# Nanobody replacements at an interface with a YxeA family protein

The target is a YxeA family protein from the Bacillus cereus group, possibly a single domain of it.

Target sequence: MYYVQITTDAKIKSGVSKEGNKYTEYNYELQGFDENGNEKTVKFNGFKELRKEAFLRVFHSDKKGVTAWEEVKKDELPGKVKEKLDVK

Starting nanobody sequence (both chains are numbered sequentially): QVQLVETGGGLVQAGGSLRLSCAASGSTSDLYYMGWFRQAPGKEREFVATILLIRGRTYYADSVKGRFTISRDNGKNMVYLQMHSLKPEDTAIYYCAALEYGGPDDTLGFDYWGQGTQVTVSS

A model of the two together, with the target as the first chain:
């Protein structure tokens, strides 16, 4: 499980659904940290832009990589993570 | 492959209550979010409420905060929407939805959908 802050704009990519409807894909590549402060580049995408400066808890499995995320408050961050993310 | 079945819809007077249920079956171990979206005639489908199955964090549309409560029973792969203080504006088809990848309220990210259950709120 990794923590990121939304510090950049998404990379925007257009797509078309199976029904033929156009949509916008928002791609993020951010430096993430686990609860011990170990870093990993975290890549994920969604269909809406995320709020700048928001903190996310990002779920990750070795098999699938990133799977899901939730927004968390600063006081929900592990201490090592607060140190790493505040510098950035 | 995941199948979702909604129950609990119906006709209710304004100010009344309903409880919707959604049962998930199939390959449910990879689901991260389940929840509810709704669509009124002539409108786009809109987010209502979702729950992060692994941690229980809930998300609500502003229009339903304080009136609707989403909950889960992970042992039964069930999600519930308790609706109170219903208004005519809540009239819609309510869809259960589930997500294996993404965030809590991004409609396009939800891959599995039920057939929907009608909720009608009369004045």
């Amino acid at each position: 499980m990794y923590y990121v802050q939304i510090t950049t704009d998404a990379k925007i990519k257009s797509g078309v659904s199976k029904e033929g409807n156009k949509y916008t894909e928002y791609n993020y590549e951010l430096q993430g940290f686990d609860e011990n402060g170990n870093e990993k580049t975290v890549k994920f995408n969604g269909f809406k832009e995320l709020r700048k400066e928001a903190f996310l808890r990002v779920f990750h499995s070795d098999k699938k990589g990133v799977t899901a995320w939730e927004e968390v408050k600063k006081d929900e961050l592990p201490g090592k993570v607060k140190e790493k993310l505040d510098v950035k | 492959q995941v199948q979702l079945v909604e129950t609990g819809g119906g006709l209710v007077q304004a100010g009344g209550s309903l409880r919707l249920s959604c049962a998930a079956s199939g390959s449910t171990s990879d689901l991260y979010y389940m929840g509810w979206f709704r669509q009124a005639p002539g409108k786009e489908r809109e987010f209502v409420a979702t729950i992060l199955l692994i941690r229980g964090r809930t998300y609500y549309a502003d229009s339903v905060k304080g009136r609707f409560t989403i909950s889960r029973d992970n042992g039964k792969n069930m999600v519930y929407l308790q609706m109170h203080s219903l208004k005519p504006e809540d009239t819609a088809i309510y869809y259960c939805a589930a997500l294996e990848y993404g965030g809590p309220d991004d409609t396009l990210g939800f891959d599995y959908w039920g057939q929907g259950t009608q909720v009608t709120v009369s004045s």

Every structure and outcome here reflects a computational prediction of the interface, and none is a laboratory measurement.

## CDR1 and CDR2 at the target strands

The first mutant combines Y32R in CDR1 with Y59F in CDR2, and is predicted to perform better than the starting design. Like the tyrosine before it, R32 hydrogen-bonds to target T67 and lies against T67 and A68, but it gives up contact with target F59. Binder position 59 loses its hydroxyl and stays peripheral, grazing only target E70. Nearby, binder R57 gains a hydrogen bond to the backbone of target E71, while losing its packing against E70 and its salt bridge to E76. Neither replacement can be credited alone, and both enter the baseline.

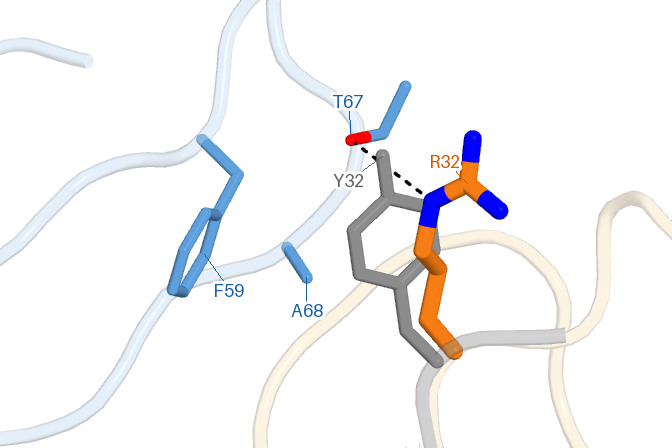
Y32R beside target F59, T67 and A68, with the old side chain in gray, the new one in orange and target residues in blue. In every panel, a dashed line is a polar contact in that particular model; the text follows the consensus of the predictions, so the two can differ.

R57L in CDR2 with E100N in CDR3 amounts to a large predicted setback. In the baseline, binder R57 forms a salt bridge with target E70 and a hydrogen bond to the E71 backbone, neither of which a leucine side chain can supply. Binder E100 only brushes target T67. The mutant cannot be placed reliably on the target, so loss of the arginine is a plausible but unconfirmed cause.

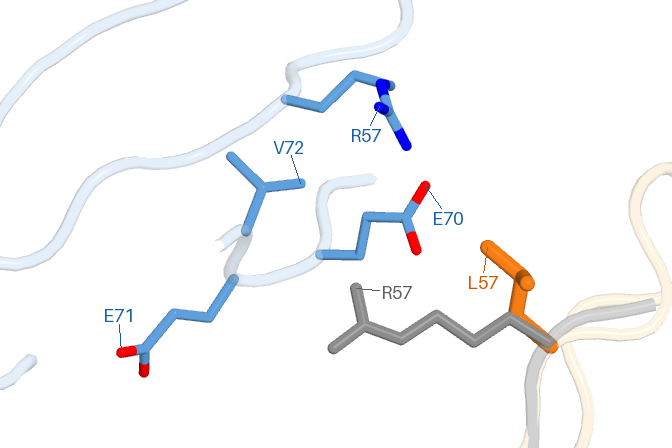
R57L near target R57, E70, E71 and V72, with the mutant overlaid on the baseline pose.

Introducing R32L in CDR1 and L52I in CDR2 is expected to impair binding severely. Leucine at 32 cannot reproduce the arginine's hydrogen bond to target T67. Binder L52 rests against target F59 and E70, and isoleucine, which branches closer to the backbone, may fit there less well. No dependable binding geometry emerges to separate these effects.

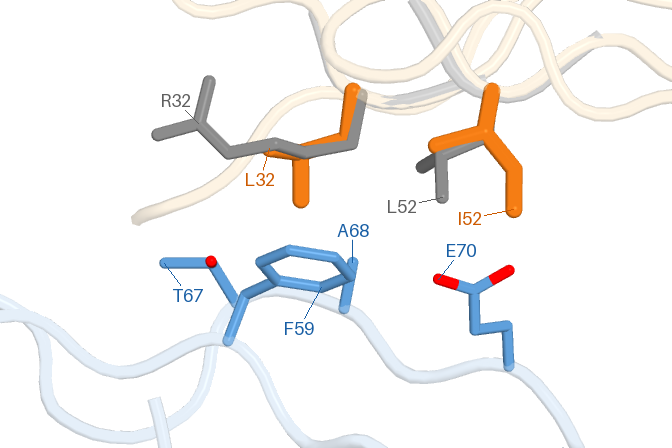
R32L and L52I near target F59, T67, A68 and E70, superposed on the baseline pose.

## CDR3 along target N45 to K48 and W69

Together, the CDR3 replacements D106L and G109T presumably make the binder far inferior to the baseline. Binder D106 sits against F47 and K48 in a target loop and hydrogen-bonds to the K48 backbone. Leucine is similar in shape but cannot accept that bond, while threonine adds a branched side chain where G109 just reaches target F47. The position of the mutant on the target is unresolved.

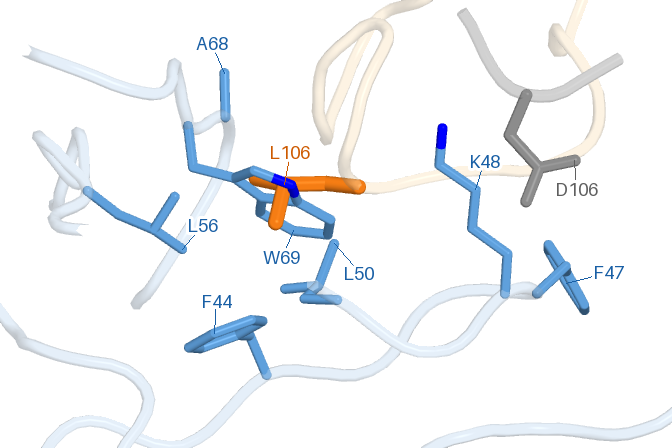
D106L near target F47, K48 and surrounding residues, overlaid on the baseline pose.

The mutant carrying G103M and D105W, both in CDR3, is predicted to perform much worse than the baseline. Tryptophan removes the charge that pairs binder D105 with target K48. Binder G103 only skims target W69, but glycine permits backbone conformations that methionine disfavors, so it may help shape the loop. This remains an inference, as no credible complex is obtained.

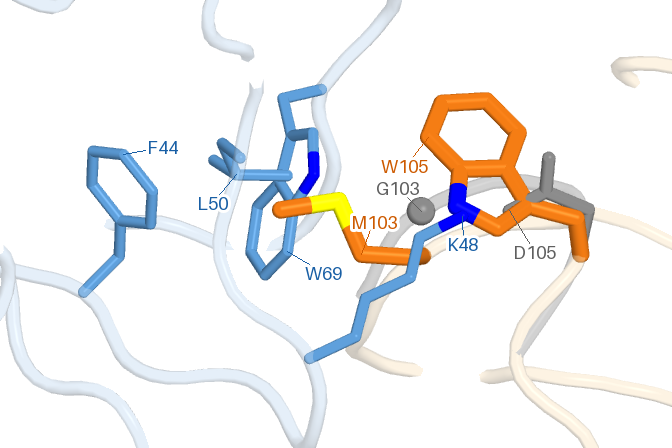
D105W and G103M near target F44, K48, L50 and W69, placed on the baseline pose.

For G103Q with L108F, again in CDR3, the computed result is a major setback. Glutamine adds a polar side chain at the glycine next to target W69, and phenylalanine enlarges the leucine that leans on target F47. An aromatic partner for F47 is chemically reasonable, but the ring may be too bulky, or the glycine may be needed. The model finds no reliable placement.

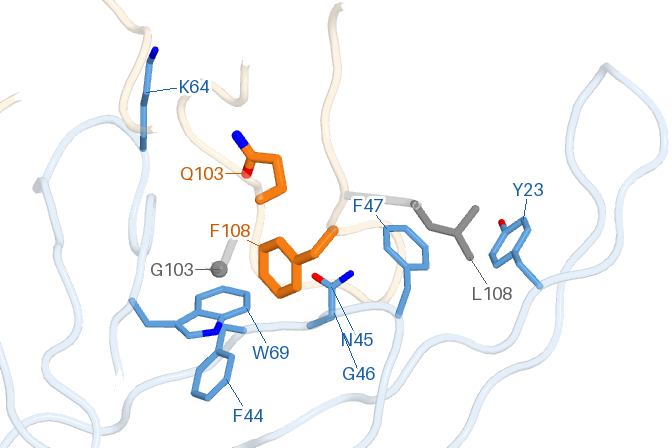
L108F and G103Q near target Y23, F47 and W69, shown on the baseline pose.

The CDR3 pair Y101N and G109S sharply weakens predicted binding and leaves the binding geometry uncertain. Binder Y101 hydrogen-bonds to target N45, including its backbone, and nestles among N45, V66, T67 and W69. Asparagine can form hydrogen bonds but lacks the ring's reach and surface. That loss seems more consequential than adding a serine near target F47, although the two are not tested apart.

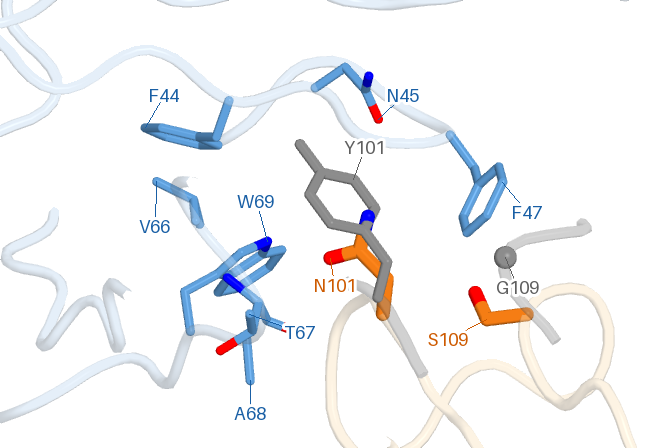
Y101N and G109S with target N45, F47, V66, T67 and W69.

With E100T and G109A in CDR3, the binder is presumably superior to the baseline. T100 touches target T67 as lightly as the glutamate did, whereas A109 turns a marginal contact with target F47 into direct packing. A methyl group plausibly fills a small space beside the ring without introducing the hydroxyl of serine or threonine, though removing the charge at 100 may also contribute. Binder D106 loses its hydrogen bond to the target K48 backbone and is now modelled bonding to the F47 backbone. Both replacements are carried forward.

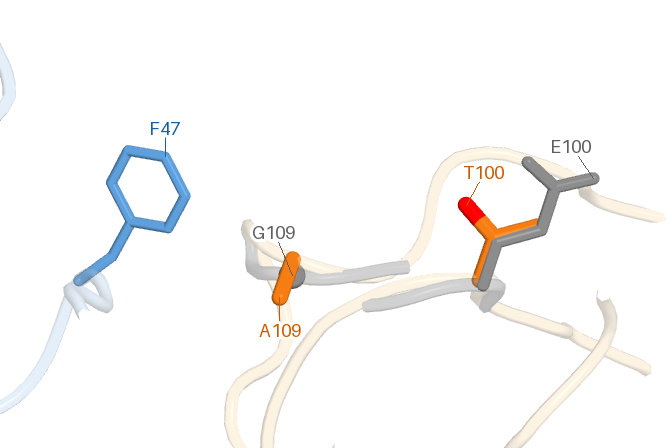
G109A and E100T, with target F47 drawn.

Against the target, the mutant with Y33D in CDR1 and D106T in CDR3 is expected to fare much worse than this new baseline. Binder Y33 hydrogen-bonds to the backbone of target W69, which the much shorter aspartate is unlikely to reach. Threonine at 106 removes the carboxylate that lies against target F47 and K48. Either change could explain why no convincing complex forms in the model.

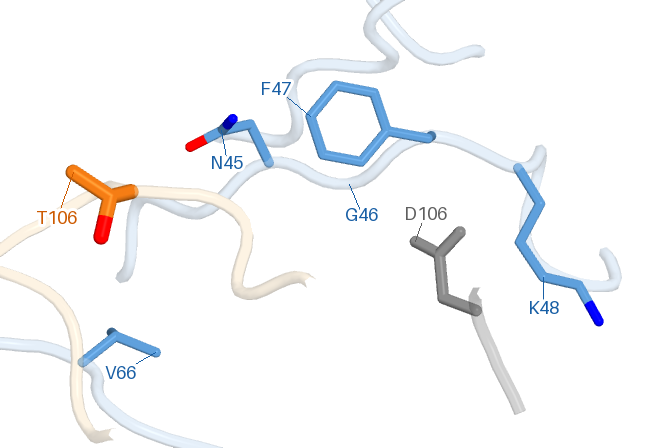
D106T near target N45, G46, F47, K48 and V66, overlaid on the baseline pose.

D105Q with D106E, at adjacent CDR3 positions, is a large computed setback with no trustworthy placement. Glutamine stays polar but cannot form the salt bridge to target K48. Glutamate keeps the charge at 106 but extends it by a methylene, which may misalign the bond to the target F47 backbone. Even conservative changes appear poorly tolerated when both aspartates are replaced.

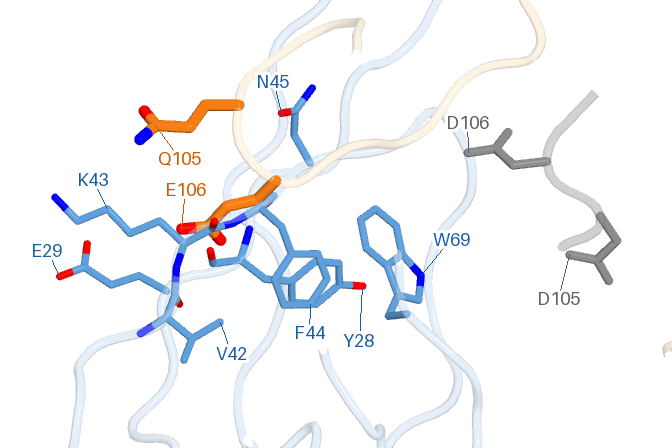
D106E and D105Q with target K43, F44, N45 and W69, superposed on the baseline pose.

## CDR1 beside target T67 and A68

Introducing T28I and R32S into CDR1 improves predicted binding. Position 28 has no persistent target contact as either threonine or isoleucine. Serine at 32 gives up the arginine's hydrogen bond to target T67 and only grazes T67 and A68. The contacts do not explain the gain, but they suggest that neither this bond nor a large side chain at 32 is required. Both replacements join the baseline.

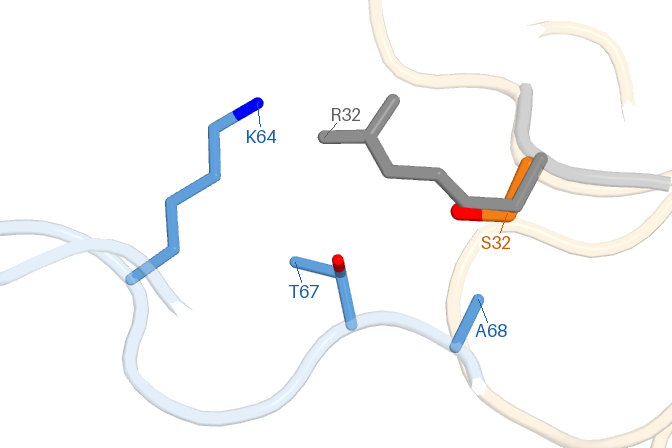
R32S beside target K64, T67 and A68.

## CDR3 around target F47 and K48

D105W with L108Y, both in CDR3, presumably leaves the binder far inferior to the updated baseline. There, binder D105 both lies against target K48 and pairs with its charge, while L108 contacts target F47. The mutant loses the salt bridge and puts large rings at both positions, possibly crowding the target loop. Its orientation on the target cannot be established.

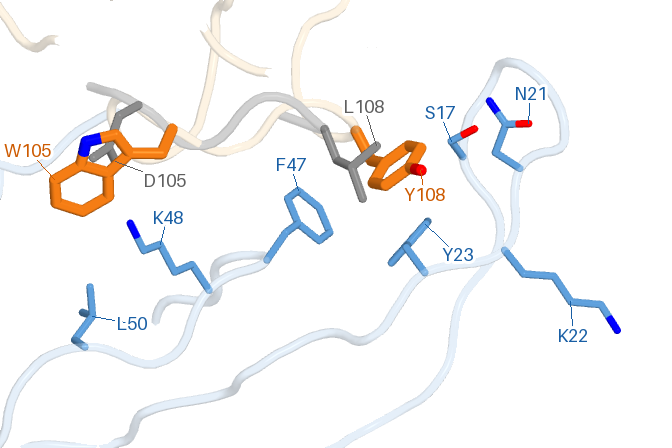
L108Y and D105W near target Y23, F47, K48 and L50.

The CDR3 mutant with Y101R and D105R is predicted to perform far below the baseline, again without a dependable complex. Arginine at 101 substitutes a flexible, charged chain for the ring seated among target N45, V66, T67 and W69. At 105 it reverses the charge facing target K48, so attraction probably becomes repulsion.

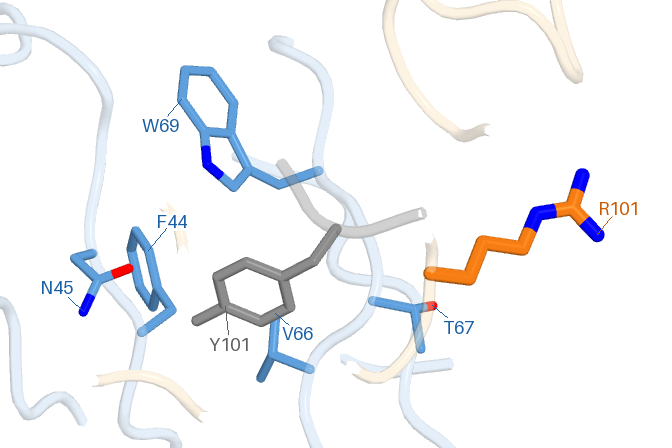
Y101R with target F44, N45, V66, T67 and W69.

For D106Y with L108F in CDR3, the prediction is a severe setback. Both original residues contact target F47, and D106 also bonds to its backbone and touches K48. Although no reliable geometry is available, the result suggests that compact side chains suit this loop better than added aromatic rings.

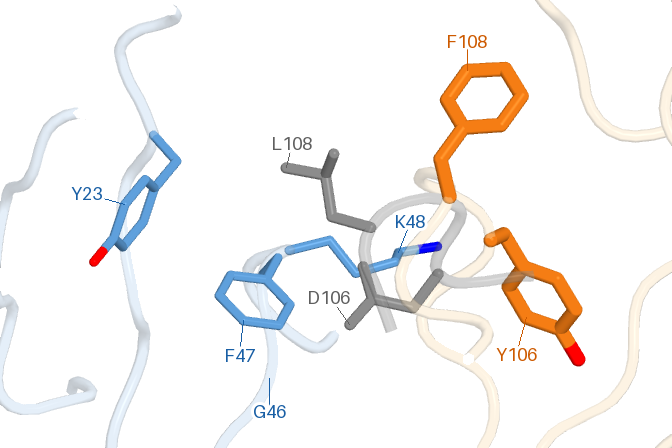
D106Y and L108F near target Y23, G46, F47 and K48, placed on the baseline pose.

## Target E70 and the wider interface

R57I in CDR2 with D106S in CDR3 is expected to impair binding greatly, and the binder shifts on the target. I57 rests against target E70 but loses the salt bridge and the bond to the E71 backbone. S106 leaves target F47 and K48 and only brushes K43, K64 and V66. Binder Y101 also loses its hydrogen bonds to target N45, and L52 its packing against E70. New contact between binder Y33 and target A68 evidently does not compensate.

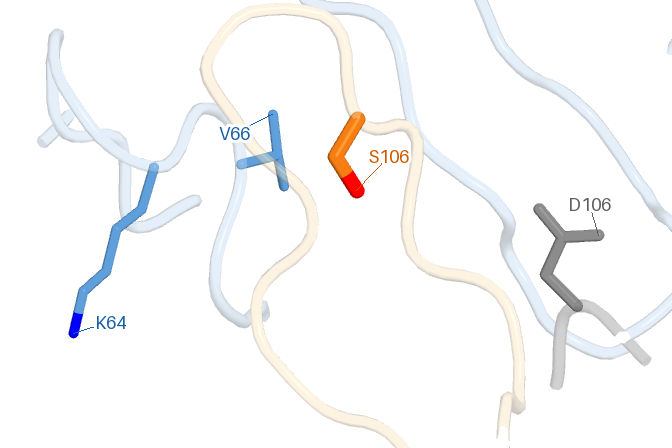
D106S near target K64 and V66, with the baseline binder overlaid on the new pose.

With R57V in CDR2 and L108F in CDR3, the binder is presumably much inferior to the baseline. Valine scarcely reaches target E70 and makes none of the arginine's polar contacts. F108 still lies against target F47, so a ring can occupy this site, at least in the shifted pose that results. However, binder L52 no longer rests on target E70, nor D105 on K48, consistent with a looser fit at both sites.

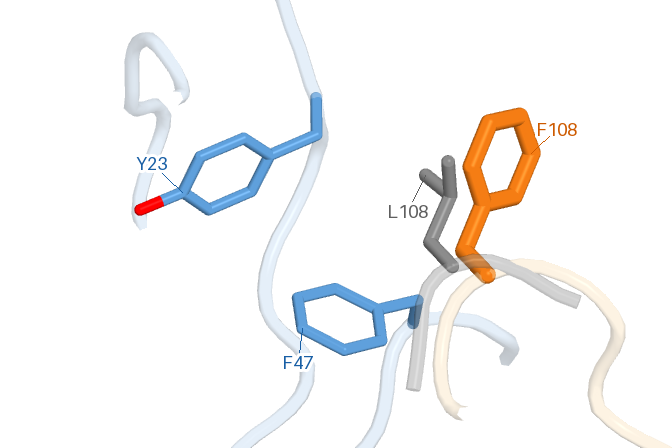
L108F beside target Y23 and F47.

The mutant with G103E and D105N in CDR3 is computed to perform much worse than the baseline and cannot be positioned with confidence. Asparagine preserves the size of D105 but not the charge that attracts target K48. A glutamate at 103, near target W69, does not make up for it and may itself disturb the loop, as methionine and glutamine may have done.

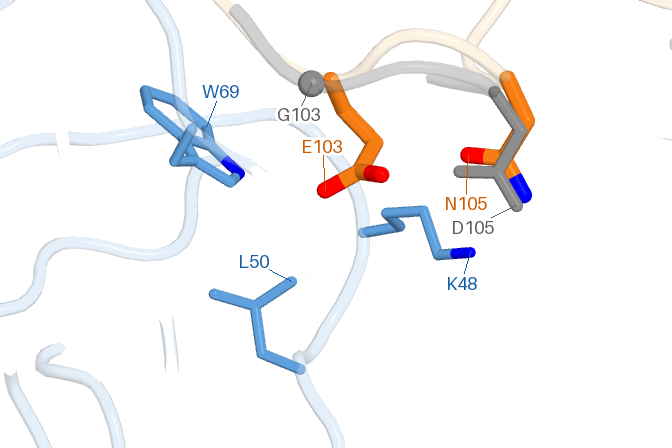
G103E and D105N near target K48, L50 and W69, overlaid on the baseline pose.

S32L in CDR1 with R57N in CDR2 is a large predicted setback, and the binder adopts a different pose. L32 makes fuller contact with target T67 than serine did, so more contact at this position is no guarantee of a better design. N57 hydrogen-bonds to target E70 but loses the salt bridge and the bond to the E71 backbone. As with the other replacements at 57, the missing length and charge are a likely contributor.

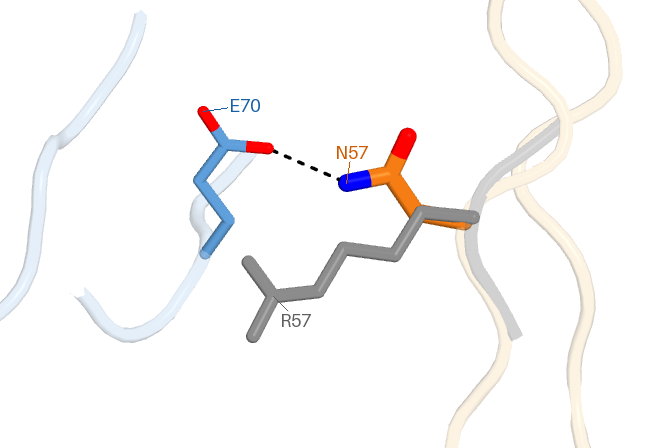
R57N beside target E70, with the baseline binder superposed on the new pose.

Introducing D30E in CDR1 and D106G in CDR3 strongly impairs predicted binding and yields no reliable complex. Glutamate could in principle preserve the salt bridge from binder D30 to target K64. Glycine removes the entire side chain that engages target F47 and K48, making it the likelier cause, though this is not isolated.

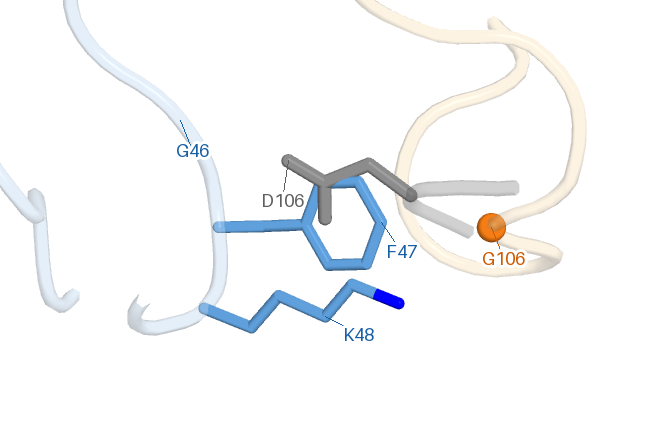
D106G beside target G46, F47 and K48.

## The final design and what the target favors

The best design is the baseline established by T28I and R32S. Relative to the start it carries T28I, Y32S, Y59F, E100T and G109A. It is predicted to bind far better than the starting nanobody, and its interface is modelled with confidence.

Final sequence: QVQLVETGGGLVQAGGSLRLSCAASGSISDLSYMGWFRQAPGKEREFVATILLIRGRTFYADSVKGRFTISRDNGKNMVYLQMHSLKPEDTAIYYCAALTYGGPDDTLAFDYWGQGTQVTVSS

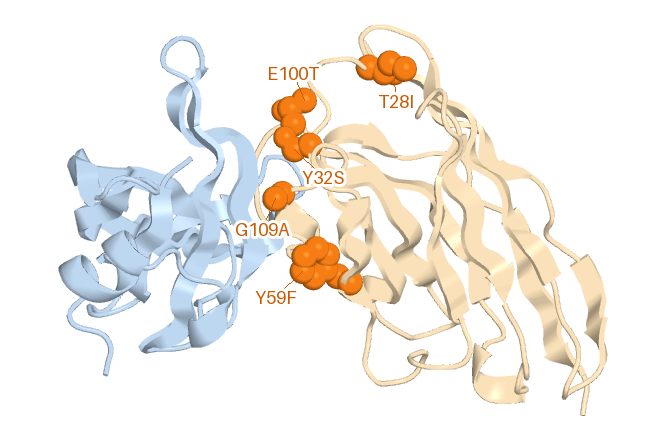
The whole final complex, with the target in pale blue, the binder in pale orange and side chains that differ from the start as orange spheres.

The predictions favor a CDR3 that lies along the target strands, with binder Y101 providing an aromatic, hydrogen-bonding side chain at target N45, V66, T67 and W69, and G102 pairing backbone to backbone with T67 and W69. At the target F47 and K48 loop, they favor aspartates at binder 105 and 106, for the salt bridge and backbone hydrogen bond respectively, with modest aliphatic residues, L108 and A109, against the ring.

In CDR2, the favored arrangement places binder L52 and I54 against target F59 and pairs binder R55 and R57 with target E70, even though R55 sits near the like charge of target R57. In CDR1, binder D30 pairs with target K64 and Y33 bonds to the W69 backbone, while a small serine suffices at 32.

The predictions argue against removing the arginine at binder 57, replacing Y101 or either of the aspartates at 105 and 106, adding a side chain at 103, or placing leucine at 32 or an aromatic ring at 108. Because every mutant carries a pair of replacements, these preferences rest on recurring patterns rather than isolated effects. The predicted gains all come from changes at the margins that leave the central residues in place.